User: The target is a YabP/YqfC family sporulation protein from Brevibacillus.

Target sequence: MSNKHELIMVNRNKVQVSGVKDIVSLDDTSITLETTNGFLEVSGEKLKVTNLNLETGEVSIIGEVVEIKYLT

Starting nanobody, numbered sequentially along the chain: QVQLVESGGGLVQPGGSLRLSCAASGFTLGDLLVNWYRQVPGQGLEWVTSIYKDEPLDYADSVKGRFTVSRDNPKSTVSLQMNSLKPEDTGVYYCMALKIGSRGVQHWGQGTQVTVSS

Backbone model:
Amino acid sequence: MSNKHELIMVNRNKVQVSGVKDIVSLDDTSITLETTNGFLEVSGEKLKVTNLNLETGEVSIIGEVVEIKYLT
Amino acid sequence: QVQLVESGGGLVQPGGSLRLSCAASGFTLGDLLVNWYRQVPGQGLEWVTSIYKDEPLDYADSVKGRFTVSRDNPKSTVSLQMNSLKPEDTGVYYCMALKIGSRGVQHWGQGTQVTVSS
């Protein structure tokens, strides 16, 4: 899959991520995704994964976003 | 060893209800991310909903408010309650289970047909 990785955040309550290869961990305060461009951690409160499509590599996160960090 | 089997499909009139079941054999669904997809013949798969542990993650806009996903952990079963069915809900419904962090090992069911027609 040659999809590039994009991250779009709207109003700190929705994060749209492409190039997603796997969901590494999923919790209401921290979600970690493996992407084509490294491991991505989204931290906050009341986090949920939405619009999950690992066939296309697209995942959305909703909630109260506090921190977005690449771990690698 | 690991098997998923969908059931509960059938023919129903518009406005009716169906309850689909996705049953696991050889493992428990409690730690898995379970997804429902549907397919109109000749088209790609449409994501419908996902559930992780006992928590529904989200629903496709086209089914939100009408479909409810739930998990019965003691029976290793995930159910999809489909209410207020419309002809555009017609398709083959598949469940897929994924263990988070296991590099995309996916278990698919063989599908169950849902037909909404007068």

Advisor: All structures and binding effects discussed here come from computation rather than measurement.

User: What does R103G, in the binder's CDR3, do?

Advisor: It ranks about level with the starting design. The start has no reliable placement on the target, so there are no old contacts to compare. In the mutant, the backbone of G103 hydrogen-bonds to target D22, a contact that needs no side chain. It brings no clear gain, and the start remains the best design so far.

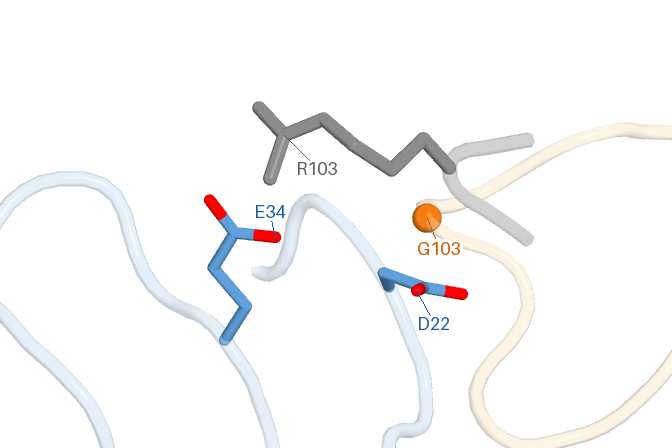
Close-up of R103G with target D22 and E34, showing the old side chain in gray, the new one in orange and target residues in blue. In every panel, a dashed line is a polar contact in that particular model; the text follows the consensus of the predictions, so the two can differ.

User: What about an aromatic ring at the same position, R103Y?

Advisor: Predicted binding is essentially unchanged, and arginine stays. The model cannot settle on a binding arrangement with either residue. Arginine, glycine and tyrosine differ widely in size and charge, which suggests that this side chain is not what limits the starting design.

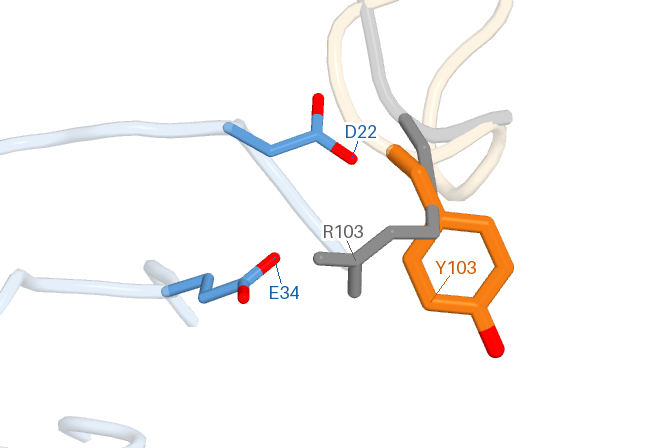
Close-up of R103Y with target D22 and E34.

User: How does P56A fare in CDR2?

Advisor: It is predicted to be tolerated, without an advantage that would carry it forward. Replacing proline frees the loop's backbone somewhat, but A56 makes no consistent contact with the target.

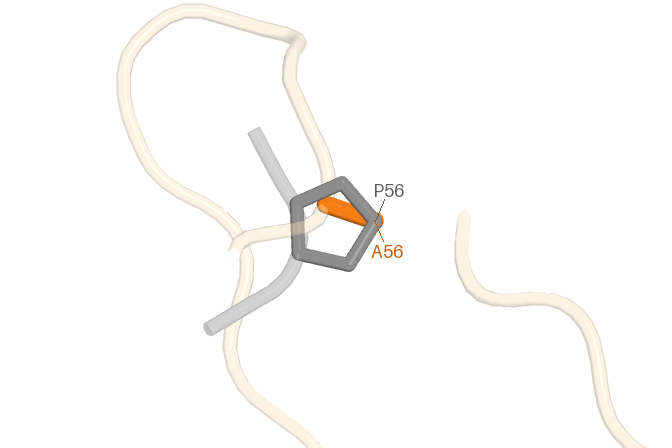
Close-up of P56A, with no target residue near enough to be drawn.

User: And D58R, also in CDR2?

Advisor: This mutant ranks lower than the start. It turns a short acidic side chain into a long basic one, but neither design docks in a dependable way, so no particular contact can be blamed.

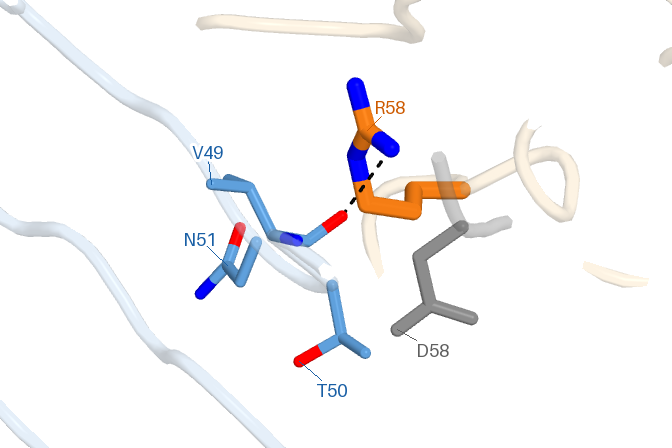
Close-up of D58R with target V49, T50 and N51.

User: What happens with G101R in CDR3?

Advisor: Predicted binding is weaker. Glycine allows turns and close approaches that a bulky arginine may prevent. That is only a possible reason, because the binder's placement is uncertain both before and after the substitution.

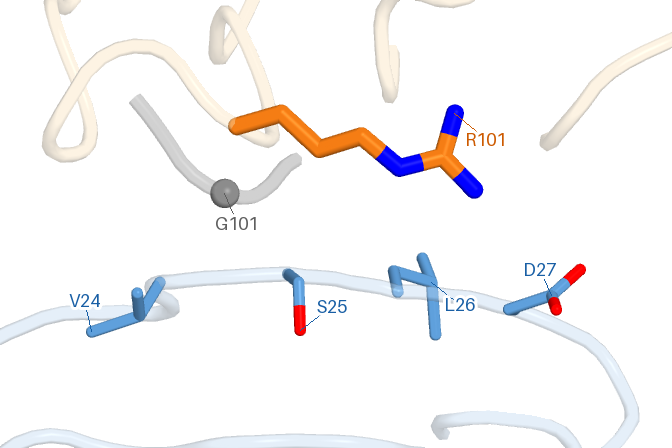
Close-up of G101R with target V24, S25, L26 and D27, the old binder laid onto the new pose.

User: Does D31G in CDR1 change anything?

Advisor: The ranking hardly moves, so D31 is retained. G31 has no lasting contact with the target, and removing the negative charge here seems to matter little to this design.

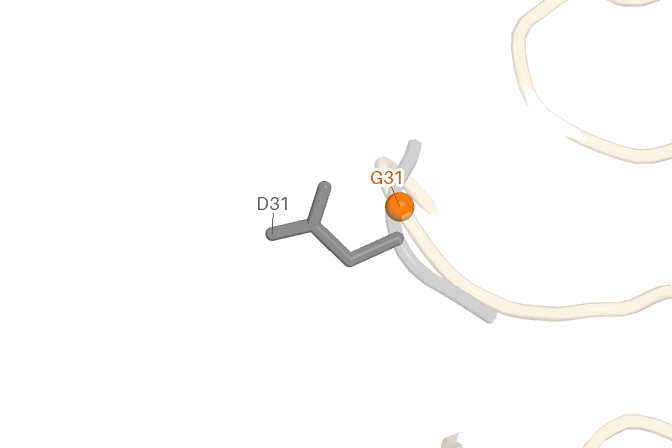
Close-up of D31G, with no target residue near enough to be drawn.

User: How about I100W in CDR3?

Advisor: It is predicted to be damaging. Tryptophan offers more hydrophobic surface than isoleucine, but its broad, rigid ring also needs more room. Neither version has a trustworthy pose, so the contacts cannot say whether size is the problem.

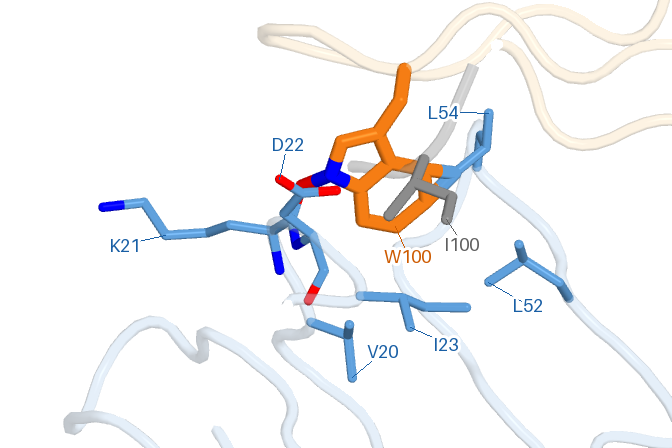
Close-up of I100W with target V20, K21, D22, I23, L52 and L54, the old binder laid onto the new pose.

User: What does Y52R do in CDR2?

Advisor: It ranks about the same as the start, which is still the best design so far. Exchanging the ring for a positive charge leaves the docking just as unresolved. A neutral result in such a design says little about what the position would need in a well-formed interface.

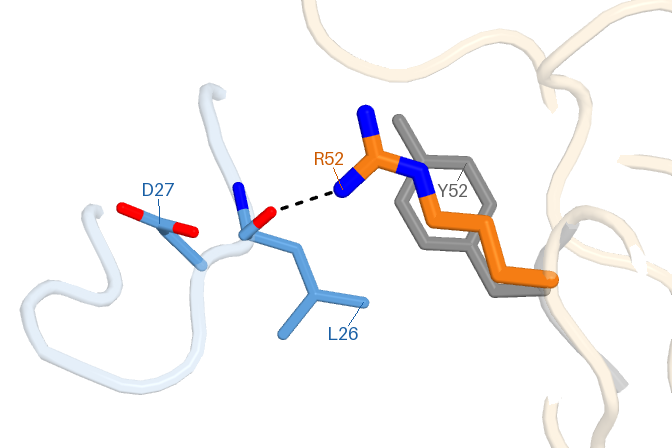
Close-up of Y52R with target L26 and D27.

User: And S50N, in the same loop?

Advisor: It ranks far higher and becomes the best design so far. The binder now takes up a defined position, with its N50 hydrogen-bonding to the backbone of target V49, a strand residue. Asparagine reaches farther than serine, and its amide can both donate and accept hydrogen bonds, which suits a strand's exposed backbone. This bond plausibly helps anchor the whole arrangement.

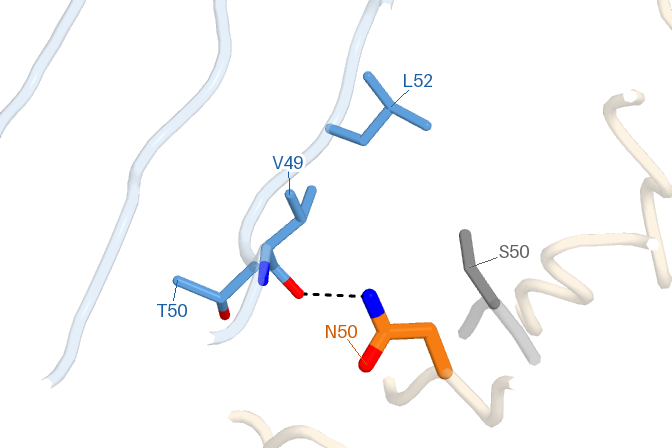
Close-up of S50N with target V49, T50 and L52.

User: With S50N in place, what does Y52V do?

Advisor: Predicted binding becomes much weaker. In the best design so far, the binder's Y52 rests against target L26, and with valine the defined pose is lost. Valine is hydrophobic too, but it is probably too short to cover that leucine as the ring does.

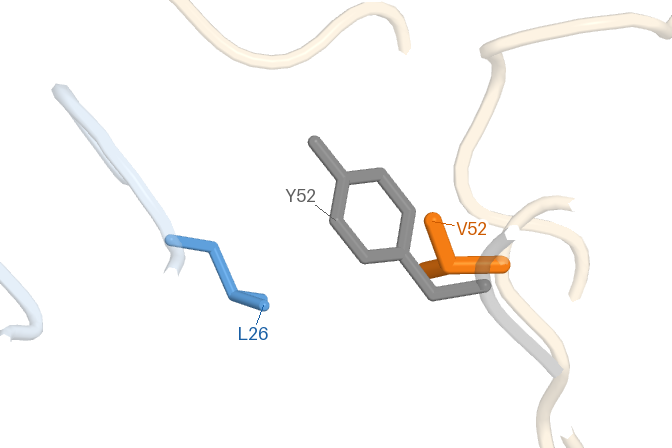
Close-up of Y52V with target L26.

User: And Y52F?

Advisor: This substitution is predicted to be tolerated, though with no gain, so tyrosine stays. F52 lies against target L26 just as Y52 does. Together with the valine result, this suggests that the ring supplies the useful contact and the hydroxyl is dispensable.

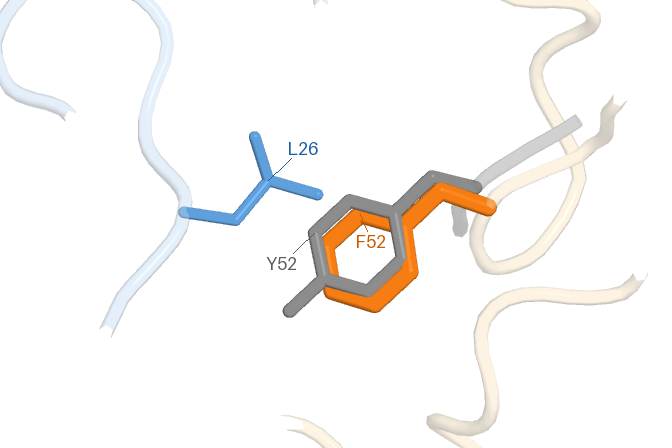
Close-up of Y52F with target L26.

User: How does D58H compare with the best design so far?

Advisor: The two rank about equally, and aspartate is kept. Binder D58 hydrogen-bonds to target T50 and touches both T50 and I62. Histidine keeps the packing against those residues but loses the hydrogen bond, so that bond appears to contribute little, or the ring makes up for it.

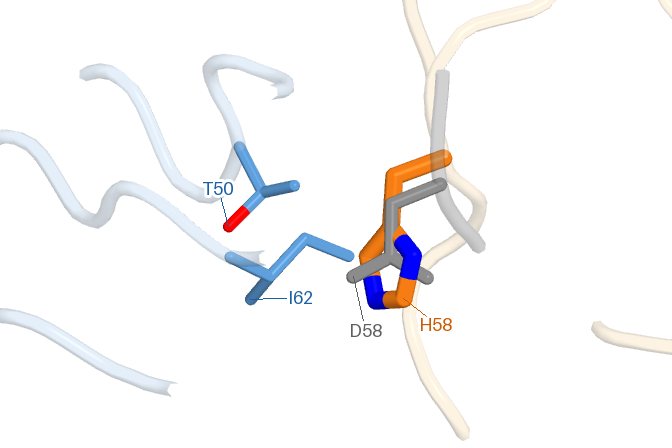
Close-up of D58H with target T50 and I62.

User: What is the effect of E55L in the binder's CDR2?

Advisor: It is predicted to be advantageous, and S50N/E55L is now the best design so far. The glutamate forms a salt bridge with target K48, whereas the leucine lies against target L26, D27 and D28. Its neighbours adjust as well. Binder L57 trades packing on K48 for a backbone hydrogen bond to it, and binder D58 gives up its hydrogen bond to target T50 and settles against K48.

An exposed salt bridge often yields little, since water competes for both charges. Leucine may do better by adding nonpolar contact and removing a negative charge near the target's two aspartates.

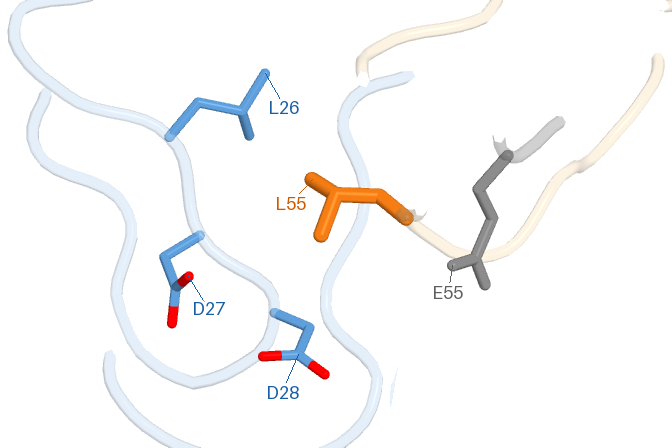
Close-up of E55L with target L26, D27 and D28, the old binder laid onto the new pose.

User: What about P56R, right beside it?

Advisor: That mutant ranks far lower. Binder P56 only grazes target D28 and K48, yet with arginine the binder no longer docks reliably. Such light contacts do not explain so large a loss. Arginine may crowd the site or be repelled by K48, or proline may help shape the loop. Alanine is tolerated here in the starting design, but that design has no settled pose to lose.

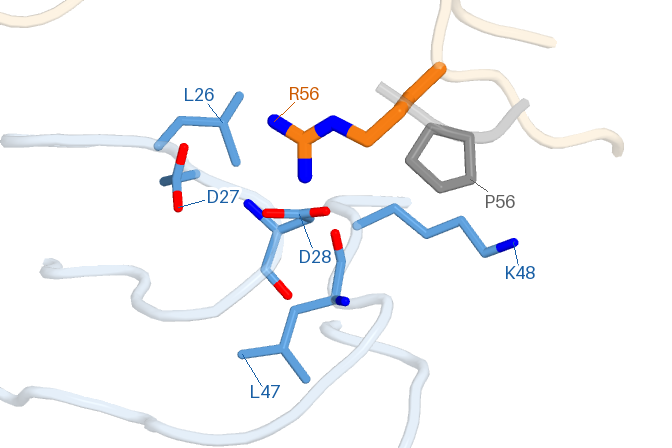
Close-up of P56R with target L26, D27, D28, L47 and K48, the mutant laid onto the earlier design's pose.

User: What does L33S do in CDR1?

Advisor: It is predicted to be severely damaging. Binder L33 sits against target L26, and with serine the model finds no convincing placement. A small polar side chain probably leaves a gap next to the leucine where there had been hydrophobic contact.

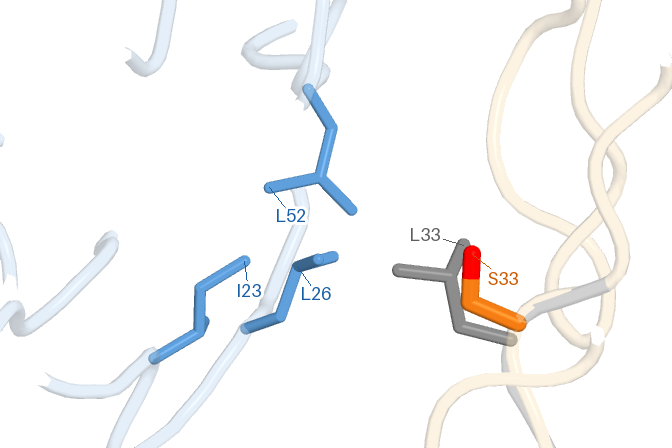
Close-up of L33S with target I23, L26 and L52.

User: And N35M, also in CDR1?

Advisor: Predicted binding is stronger, making S50N/E55L/N35M the best design so far. Binder N35 hardly reaches target L52, while methionine packs against V49, T50 and L52. Its long, flexible, nonpolar side chain seems to fill space that asparagine leaves open.

The surrounding interface shifts too. Binder Y37 gains a hydrogen bond to the backbone of target T50, binder Q106 gains one to the backbone of target L52, and binder P56 comes to rest on target D28. In exchange, binder W47 loses contact with target N51, binder L55 with target L26, and binder L57 loses its backbone hydrogen bond to target K48. The gain may therefore reflect the overall fit as well as the methionine's own contacts.

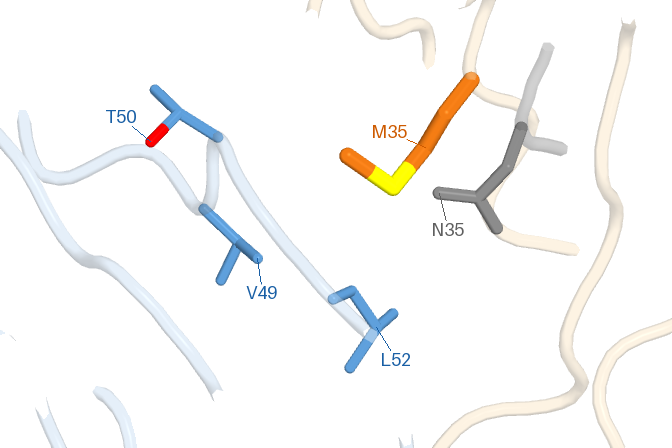
Close-up of N35M with target V49, T50 and L52.

User: How does L33V fare in that design?

Advisor: It ranks much lower, so leucine stays. V33 only brushes target L26, which L33 packs against, and binder M35 also loses its contact with target T50. Valine is nonpolar but one carbon shorter and branched closer to the backbone. Since serine and valine both cost so much, this position appears to need leucine's reach and shape, with hydrophobicity alone being insufficient.

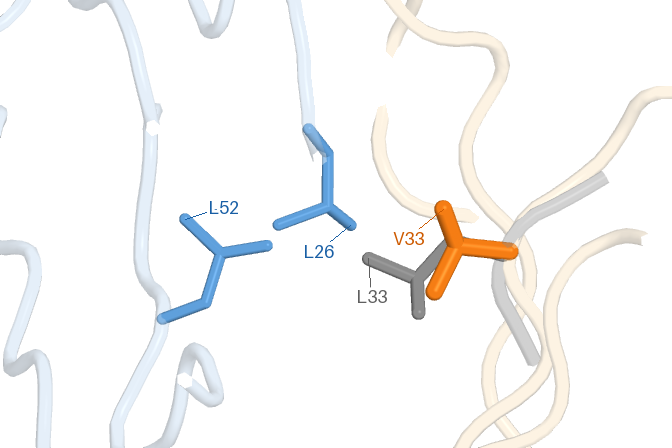
Close-up of L33V with target L26 and L52.

User: Which design is best overall?

Advisor: It is N35M/S50N/E55L, which ranks far higher than the start and has a confidently predicted interface.

Final sequence: QVQLVESGGGLVQPGGSLRLSCAASGFTLGDLLVMWYRQVPGQGLEWVTNIYKDLPLDYADSVKGRFTVSRDNPKSTVSLQMNSLKPEDTGVYYCMALKIGSRGVQHWGQGTQVTVSS

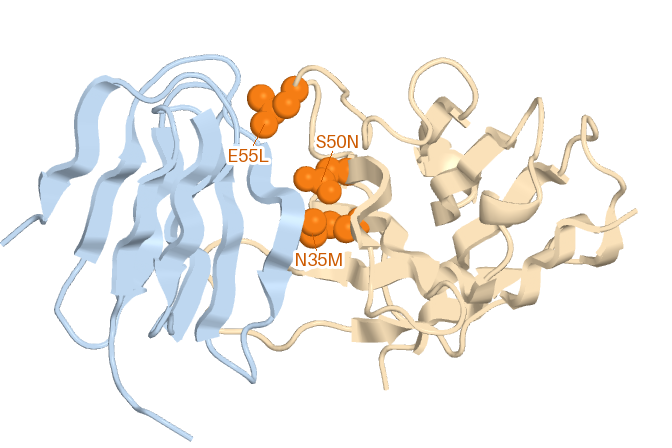
The whole final complex, with the target in pale blue, the binder in pale orange and the side chains that differ from the start as orange spheres.

User: What does this target want from a binder?

Advisor: The predictions favor hydrophobic cover for target L26, supplied by binder L33, Y52 and I100. Position 33 does best with leucine, and position 52 with an aromatic ring, either tyrosine or phenylalanine. Nearby, leucine is preferred to glutamate at binder position 55, where it ends up against target D27, with binder P56 against D28.

Along the target's stretch from V49 to L54, they favor backbone hydrogen bonds flanked by nonpolar packing. Binder N50 bonds to the backbone of V49, Y37 to that of T50 and L52, and Q106 to that of L52 and L54. Binder M35 packs on V49, T50 and L52, aided by W47 on T50, M96 on L52 and L98 on L54. The substitutions support an amide at binder position 50 and a long nonpolar side chain at 35, while the roles of the others rest on the modelled structure alone.

Elsewhere, binder G101 pairs backbone to backbone with target I23, and salt bridges join binder D58 to target K48 and binder R103 to target E34. The need for those charges is unproven, since D58H, R103G and R103Y are tolerated in earlier designs.

Above all, the predictions argue against shortening binder residue 33 or 52 and against arginine at 56. More tentatively, because the evidence comes from designs without a settled pose, they also disfavor arginine at 58 or 101 and tryptophan at 100.